The target was a BspA family leucine-rich repeat surface protein from Bacillariophyta.

Target sequence: MWDASSVVNMGHMFDGAPSFNQDISAWDTSSVTDINQMFCRAKSFDQDISACDTSSVTGMNGMFHGASSFNKDVSAWNASSVVGMNSMFKYASSFNQDIWAWDTSSVRRMSGEAPSIPGQNLRLS

Starting minibinder sequence: MRYRIRFRYKRDGRWNPEIIEKYVDAFTKLSKEDLKNAALGKLIVDNEVKPDLGYFIEILDYEELPD

Backbone model:
Amino acid sequence: MWDASSVVNMGHMFDGAPSFNQDISAWDTSSVTDINQMFCRAKSFDQDISACDTSSVTGMNGMFHGASSFNKDVSAWNASSVVGMNSMFKYASSFNQDIWAWDTSSVRRMSGEAPSIPGQNLRLS
Amino acid sequence: MRYRIRFRYKRDGRWNPEIIEKYVDAFTKLSKEDLKNAALGKLIVDNEVKPDLGYFIEILDYEELPD
């Protein structure tokens, strides 16, 4: 009855899961709109999820907030539908990928936790 | 925030016979849909199911615990 291709909301799924580091790159995310805080405080997570389809995603707020091991290249993600990116990489202390190519034209919620991390500058200090 | 969640799940039309109880931590207040996601996430983290999106989660009850 539940079809994985129809999953819309994955928010918080691994929020606060410090040991989670399983490969979920094969998940069909084509209908997913909400990944807010999906890996918030997932301190060990560092899987390559660059192949995941993000074209329907509108919410990425806090997705990697406190995900201190994550450092995979997600520059190929389609961010064109994303509305919210608040604190997406805050405290993601290992993250050091260039995401300058993201199309952030739909983003309306990009206020940073600090002035040095506006939405246009997602490199995280 | 900490939630105690009691739920059951099914895969391919078959209900798991056990009622499952899990405790999850959250940075923010969770909606009922968020609790379903967190329940699945906890099953995966605890190695009770493979990381598979084909599960249907039915929340039976839940309680937000004092921090």
């Amino acid at each position: 009855m539940w079809d994985a291709s129809s999953v819309v909301n994955m928010g918080h799924m691994f929020d606060g899961a410090p040991s989670f580091n399983q490969d979920i790159s094969a998940w069909d995310t084509s209908s997913v709109t909400d990944i807010n805080q999906m890996f918030c405080r997932a301190k060990s997570f560092d899987q390559d999820i660059s192949a995941c389809d993000t074209s329907s995603v509108t919410g990425m707020n806090g997705m990697f907030h406190g995900a201190s091991s994550f450092n995979k290249d997600v520059s190929a993600w389609n961010a064109s539908s994303v509305v919210g990116m608040n604190s997406m990489f805050k405290y993601a202390s290992s993250f050091n990928q260039d995401i300058w190519a993201w199309d952030t034209s739909s983003v309306r919620r990009m206020s940073g936790e600090a002035p040095s991390i506006p939405g246009q500058n997602l490199r995280l200090s | 925030m900490r939630y105690r969640i009691r739920f059951r799940y099914k895969r391919d039309g078959r209900w798991n016979p056990e009622i499952i109880e899990k405790y999850v931590d959250a940075f923010t207040k969770l909606s009922k849909e968020d609790l379903k996601n967190a329940a699945l996430g906890k099953l995966i983290v605890d190695n009770e199911v493979k990381p598979d999106l084909g599960y249907f989660i039915e929340i039976l009850d839940y309680e937000e615990l004092p921090d």

All structures and binding changes described here were predicted computationally, not measured.

The first mutant carried L53->R, in a binder loop where leucine lay against target A4, V7, M10 and W27. Predicted binding showed a loss relative to the starting design, which remained the reference (the best design so far). The mutant could not be placed reliably on the target, probably because a charged side chain suited this hydrophobic patch poorly.

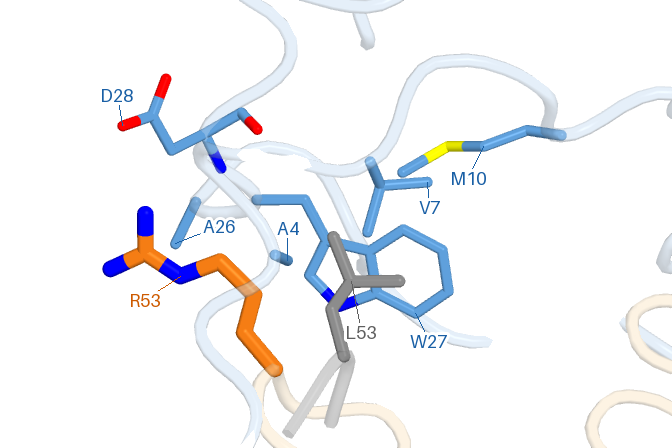
L53->R is shown with the old side chain in gray, the new one in orange, and target residues including A4, V7, M10 and W27 in blue. Dashes in these pictures mark polar contacts in a single prediction; the discussion ignores those that don't recur across predictions.

D25->K and P51->M were made together. Binder D25, on strand 2, grazed target D15, G16 and R41, while loop residue P51 rested on target W27 and made a backbone hydrogen bond to it. The modelled interaction suffered greatly. No dependable binding mode emerged; losing proline's rigidity may have loosened the loop, but neither change was tested alone.

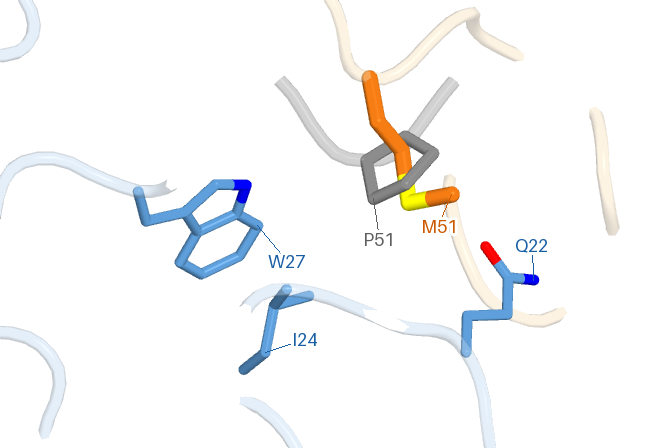
P51->M is overlaid on the reference pose near target Q22, I24 and W27.

A26->S replaced a strand 2 alanine that lightly touched target D15 and R41. It improved predicted binding, and the mutant became the reference. Serine only brushed target H12, D15 and R41, so the contacts gave no clear explanation, although a small hydroxyl group plausibly suited these polar neighbours.

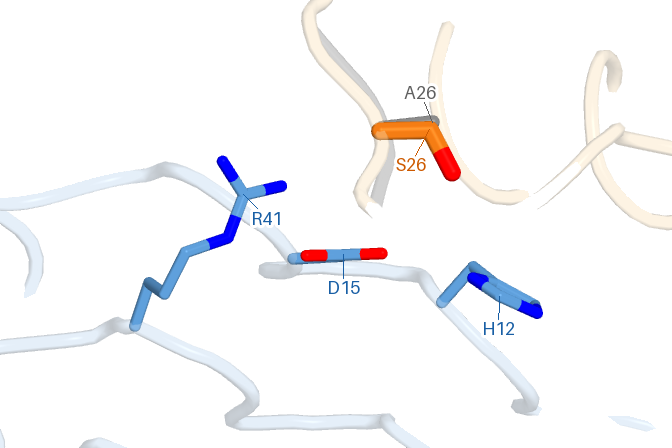
A26->S is shown beside target H12, D15 and R41.

G41->I added a branched side chain to helix 1, where glycine had just reached target M13 and F14. The result was a large loss of predicted binding. The complex could not be modelled with confidence, suggesting that the helix passed too close to the target to admit isoleucine.

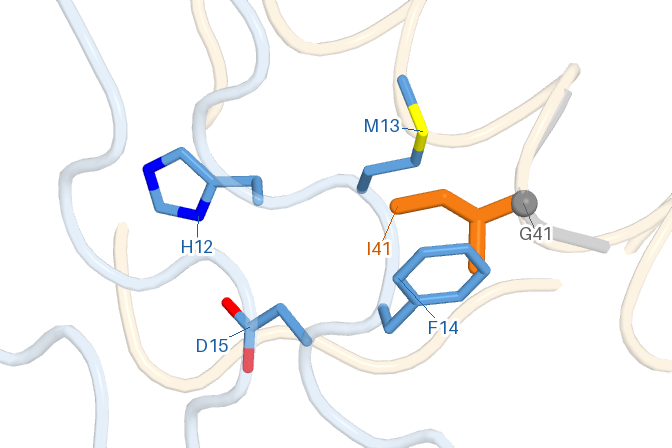
G41->I is overlaid on the reference pose near target M13 and F14.

D34->E and L40->D altered helix 1 residues that contacted target H12 and M13, respectively. The computed interaction suffered severely, and the binder's placement became uncertain. A carboxylate beside the hydrophobic methionine was a plausible cause, though the longer acid at binder position 34 may also have contributed.

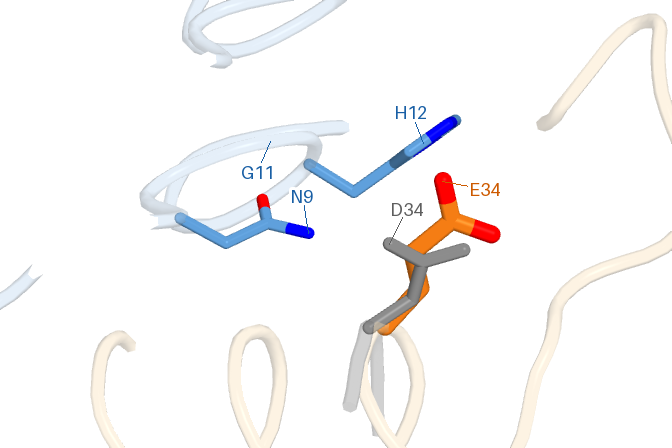
D34->E is shown beside target N9, G11 and H12.

The next change, G41->L, replaced the glycine that skimmed target M13 and F14. It greatly worsened predicted binding. As with isoleucine, no reliable complex formed in the model, pointing to side-chain bulk more than to the position of the branch.

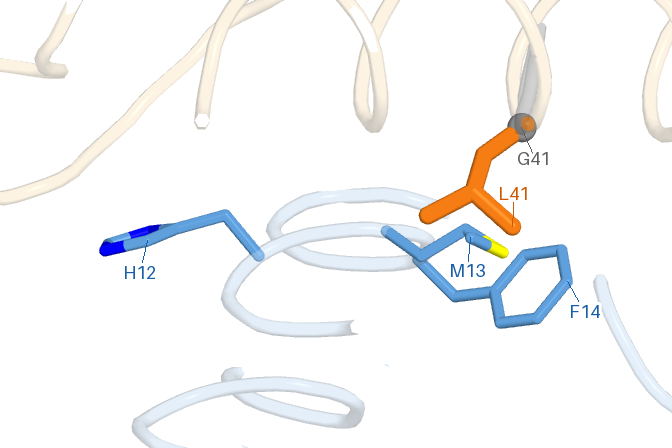
G41->L is overlaid on the reference pose near target H12, M13 and F14.

D34->N exchanged an acid for an amide where helix 1 met target H12. Predicted binding showed a gain, and this mutant became the reference. Asparagine kept the same contact with nearly the same shape, so the benefit probably came from removing the negative charge.

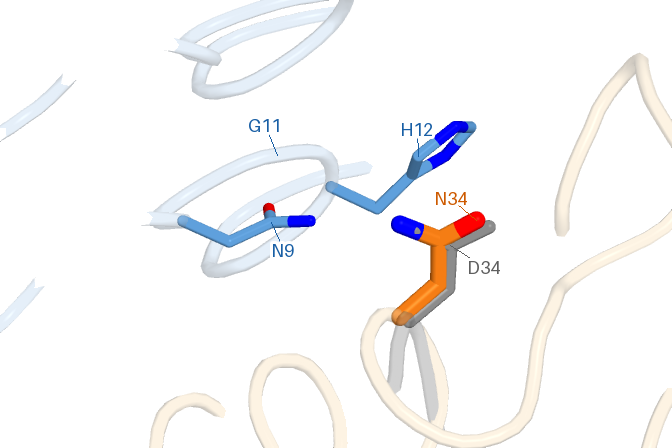
D34->N is shown beside target N9, G11 and H12.

N37->L was combined with L53->D. Binder N37, in helix 1, hydrogen-bonded to the backbone of target N9 and G11 and to the N9 side chain, and lay against M10 and M13. Binder L53 contacted target V7, M10 and W27. The modelled interaction suffered greatly, leaving no trustworthy pose. Either change could have been responsible, since one removed a hydrogen-bonding amide and the other brought charge to a hydrophobic patch.

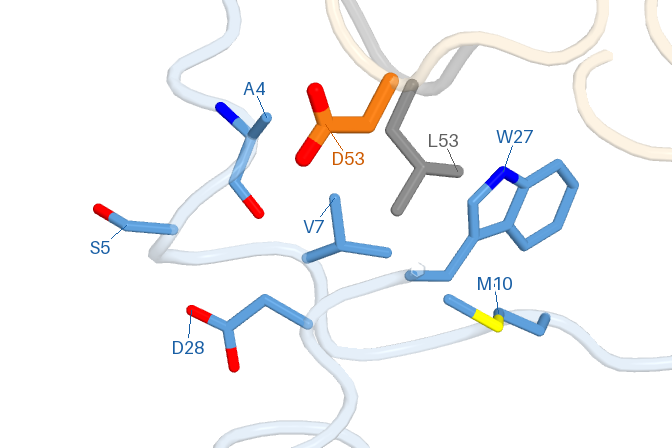
L53->D is overlaid on the reference pose near target V7, M10 and W27.

F27->M and V45->A altered a loop phenylalanine lying against target C40, R41 and H65 and a helix 1 valine touching target F20. The pair improved predicted binding, and both entered the reference. Methionine retained the contacts with target R41 and H65, and alanine still reached F20. Binder N47 gained a hydrogen bond to target Q22, while binder T28 lost one to target Q37. The slimmer side chains may have let the binder settle differently, but their contributions could not be separated.

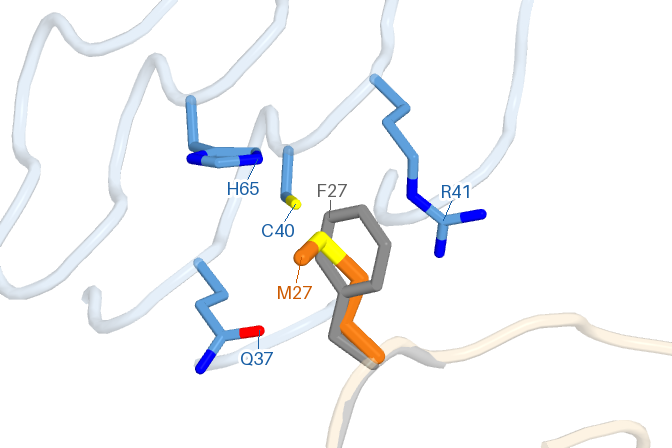
F27->M is shown beside target Q37, C40, R41 and H65.

S26->H replaced a serine that, in this reference, hydrogen-bonded to target D15. The result was a loss of predicted binding. Histidine lacked that bond and only grazed target D15 and R41, perhaps because its ring fitted poorly where serine had sat.

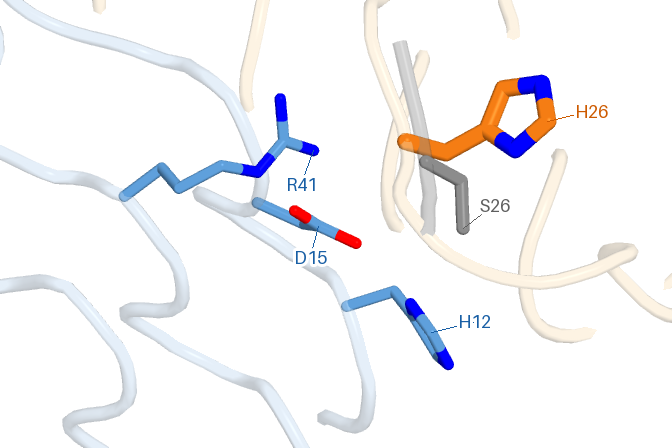
S26->H is shown beside target H12, D15 and R41.

A38->N changed a helix 1 alanine in marginal contact with target H12 and M13. The computed interaction benefited, and the mutant became the reference. Asparagine formed hydrogen bonds to the backbone of target H12 and D15. These likely anchored the helix and outweighed the accompanying loss of packing between binder P51 and target W27.

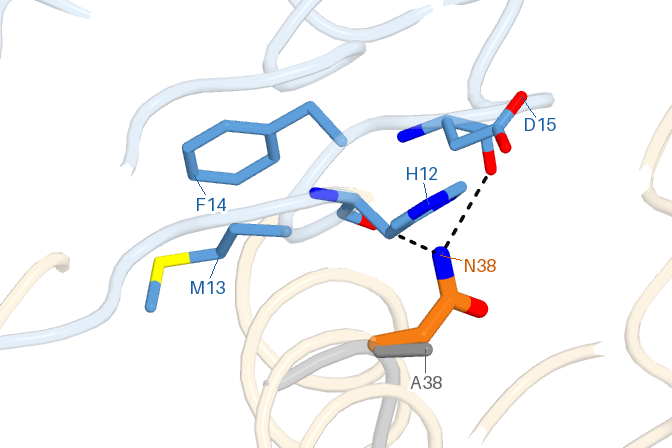
A38->N is shown beside target H12, M13, F14 and D15.

M27->D and N34->E placed acids at positions that contacted target H65 and H12, respectively. Together they worsened predicted binding. The aspartate only brushed target R41 and H65, while the glutamate still met H12 but lay near the target's own D34. Repulsion there would agree with the earlier gain from neutralizing binder position 34, although reduced packing at position 27 may also have mattered.

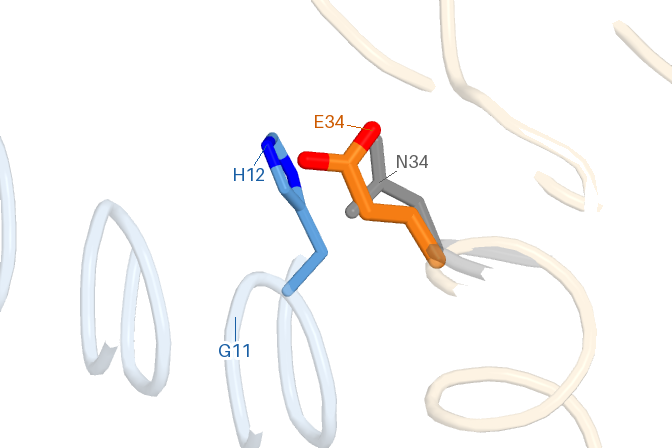
N34->E is shown beside target G11 and H12.

I44->Y altered a helix 1 residue that nestled against target F14, F20 and W27 and made a backbone hydrogen bond to Q22. Predicted binding fell far below that of the reference. Tyrosine kept all of these contacts except the one with F20, and binder P51 gained contact with target Q22. These modest shifts did not fully explain the loss, but the aromatic cluster may have favored a compact aliphatic group over a long ring with a polar tip.

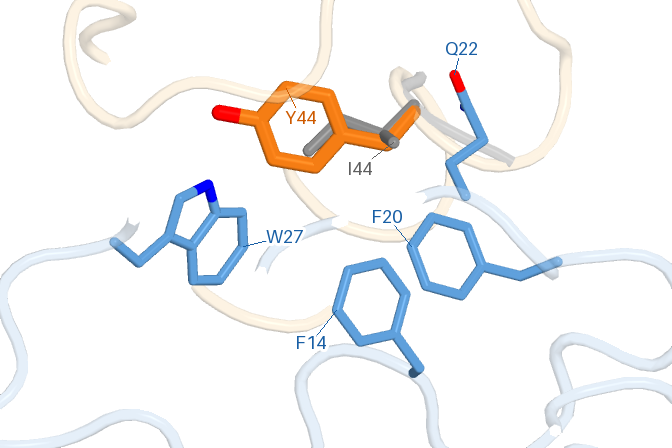
I44->Y is shown beside target F14, F20, Q22 and W27.

S26->I replaced the strand 2 serine, by then in only light contact with target H12, D15 and R41. The modelled interaction suffered greatly. Isoleucine pressed against target D15, and binder N37 lost its hydrogen bond to the side chain of target N9 while binder N34 gained one. A bulky nonpolar group may have crowded the carboxylate and disturbed the nearby polar network.

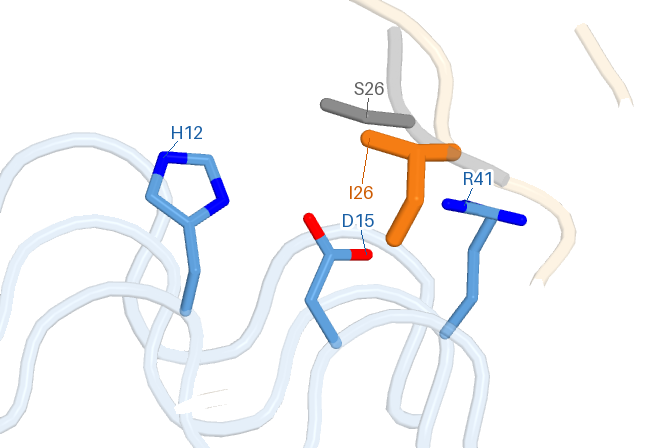
S26->I is shown beside target H12, D15 and R41.

D25->E was paired with E33->R. Binder D25 hydrogen-bonded through its backbone to target R41, and binder E33, in helix 1, leaned on target N9. The pair left predicted binding about the same and was not carried forward. Both contacts persisted, presumably because neither depended much on the identity of the side chain.

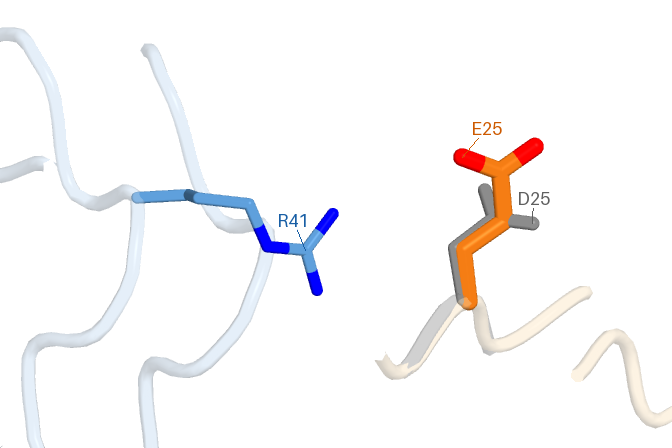
D25->E is shown beside target R41.

D12->N and N38->F changed a binder loop residue with no consistent target contact and the asparagine bonded to the backbone of target H12 and D15. The result was a large loss of predicted binding. Binder N12 still had no regular partner. Phenylalanine lay against target H12 and D15 without the hydrogen bonds, and binder L40 gained contact with target M13. Loss of those bonds was the likeliest cause, though the two changes were not separated.

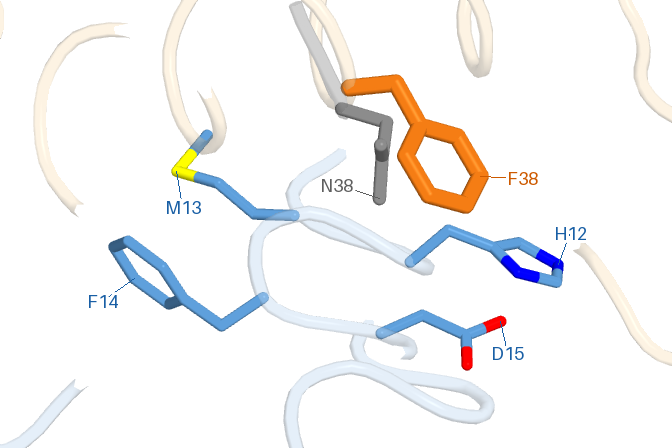
N38->F is shown beside target H12, M13, F14 and D15.

G41->H introduced a polar ring where glycine lightly touched target M13 and F14. The computed interaction suffered severely, and no pose could be assigned with confidence. Histidine thus behaved like the two aliphatic replacements, supporting the inference that space was limiting.

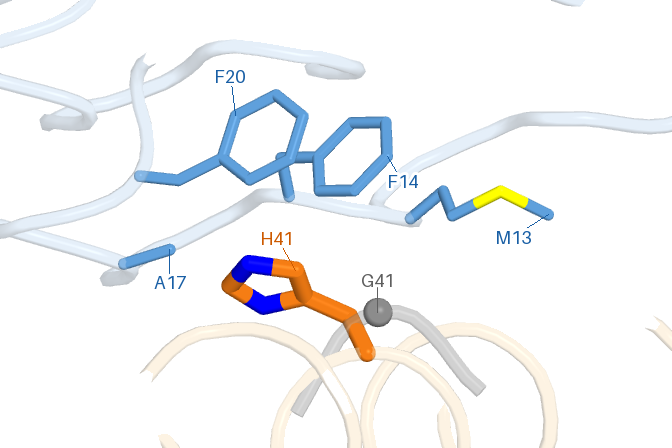
G41->H is shown beside target M13, F14, A17 and F20.

N37->E replaced the asparagine that hydrogen-bonded to target N9 and G11 and rested on M10 and M13. It greatly worsened predicted binding. Glutamate touched target N9 and M13 but made none of the hydrogen bonds, and binder E33 lost its contact with target N9. The longer side chain, unable to donate a hydrogen bond, probably could not match the target backbone as the amide had.

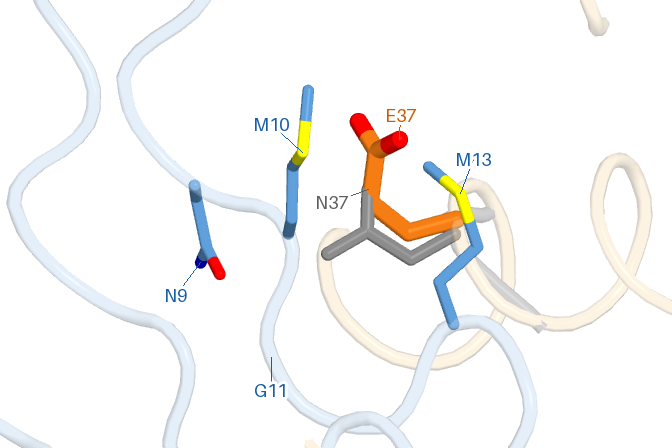
N37->E is shown beside target N9, M10, G11 and M13.

The best design overall carried A26->S, F27->M, D34->N, A38->N and V45->A. Its interface was modelled with confidence, and it was predicted to bind far better than the starting design.

Final sequence: MRYRIRFRYKRDGRWNPEIIEKYVDSMTKLSKENLKNNALGKLIADNEVKPDLGYFIEILDYEELPD

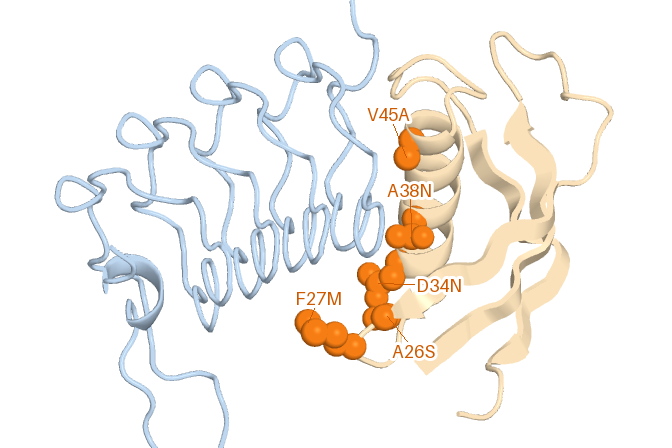
The final complex is shown with the target in pale blue, the binder in pale orange, and side chains that differ from the start as orange spheres.

The predictions favored an interface carried by binder helix 1 and the following loop. Along target N9 to D15, they favored neutral amides: binder N37 and N38 to hydrogen-bond with the target backbone, and N34 to meet target H12 without a negative charge. On the hydrophobic surface, they favored aliphatic side chains, with binder I44 against target F14, F20 and W27 and binder L53 against target A4, M10 and W27. Hydrogen bonds from binder N47 to target Q22 and from the binder P51 backbone to target W27 accompanied this packing.

Small residues were preferred at two binder positions, glycine at 41 and serine at 26, while M27 and A45 were supported only as a pair. The predictions argued against bulk at positions 26 and 41, acids at 34 and 37, tyrosine at 44, and charge at 53.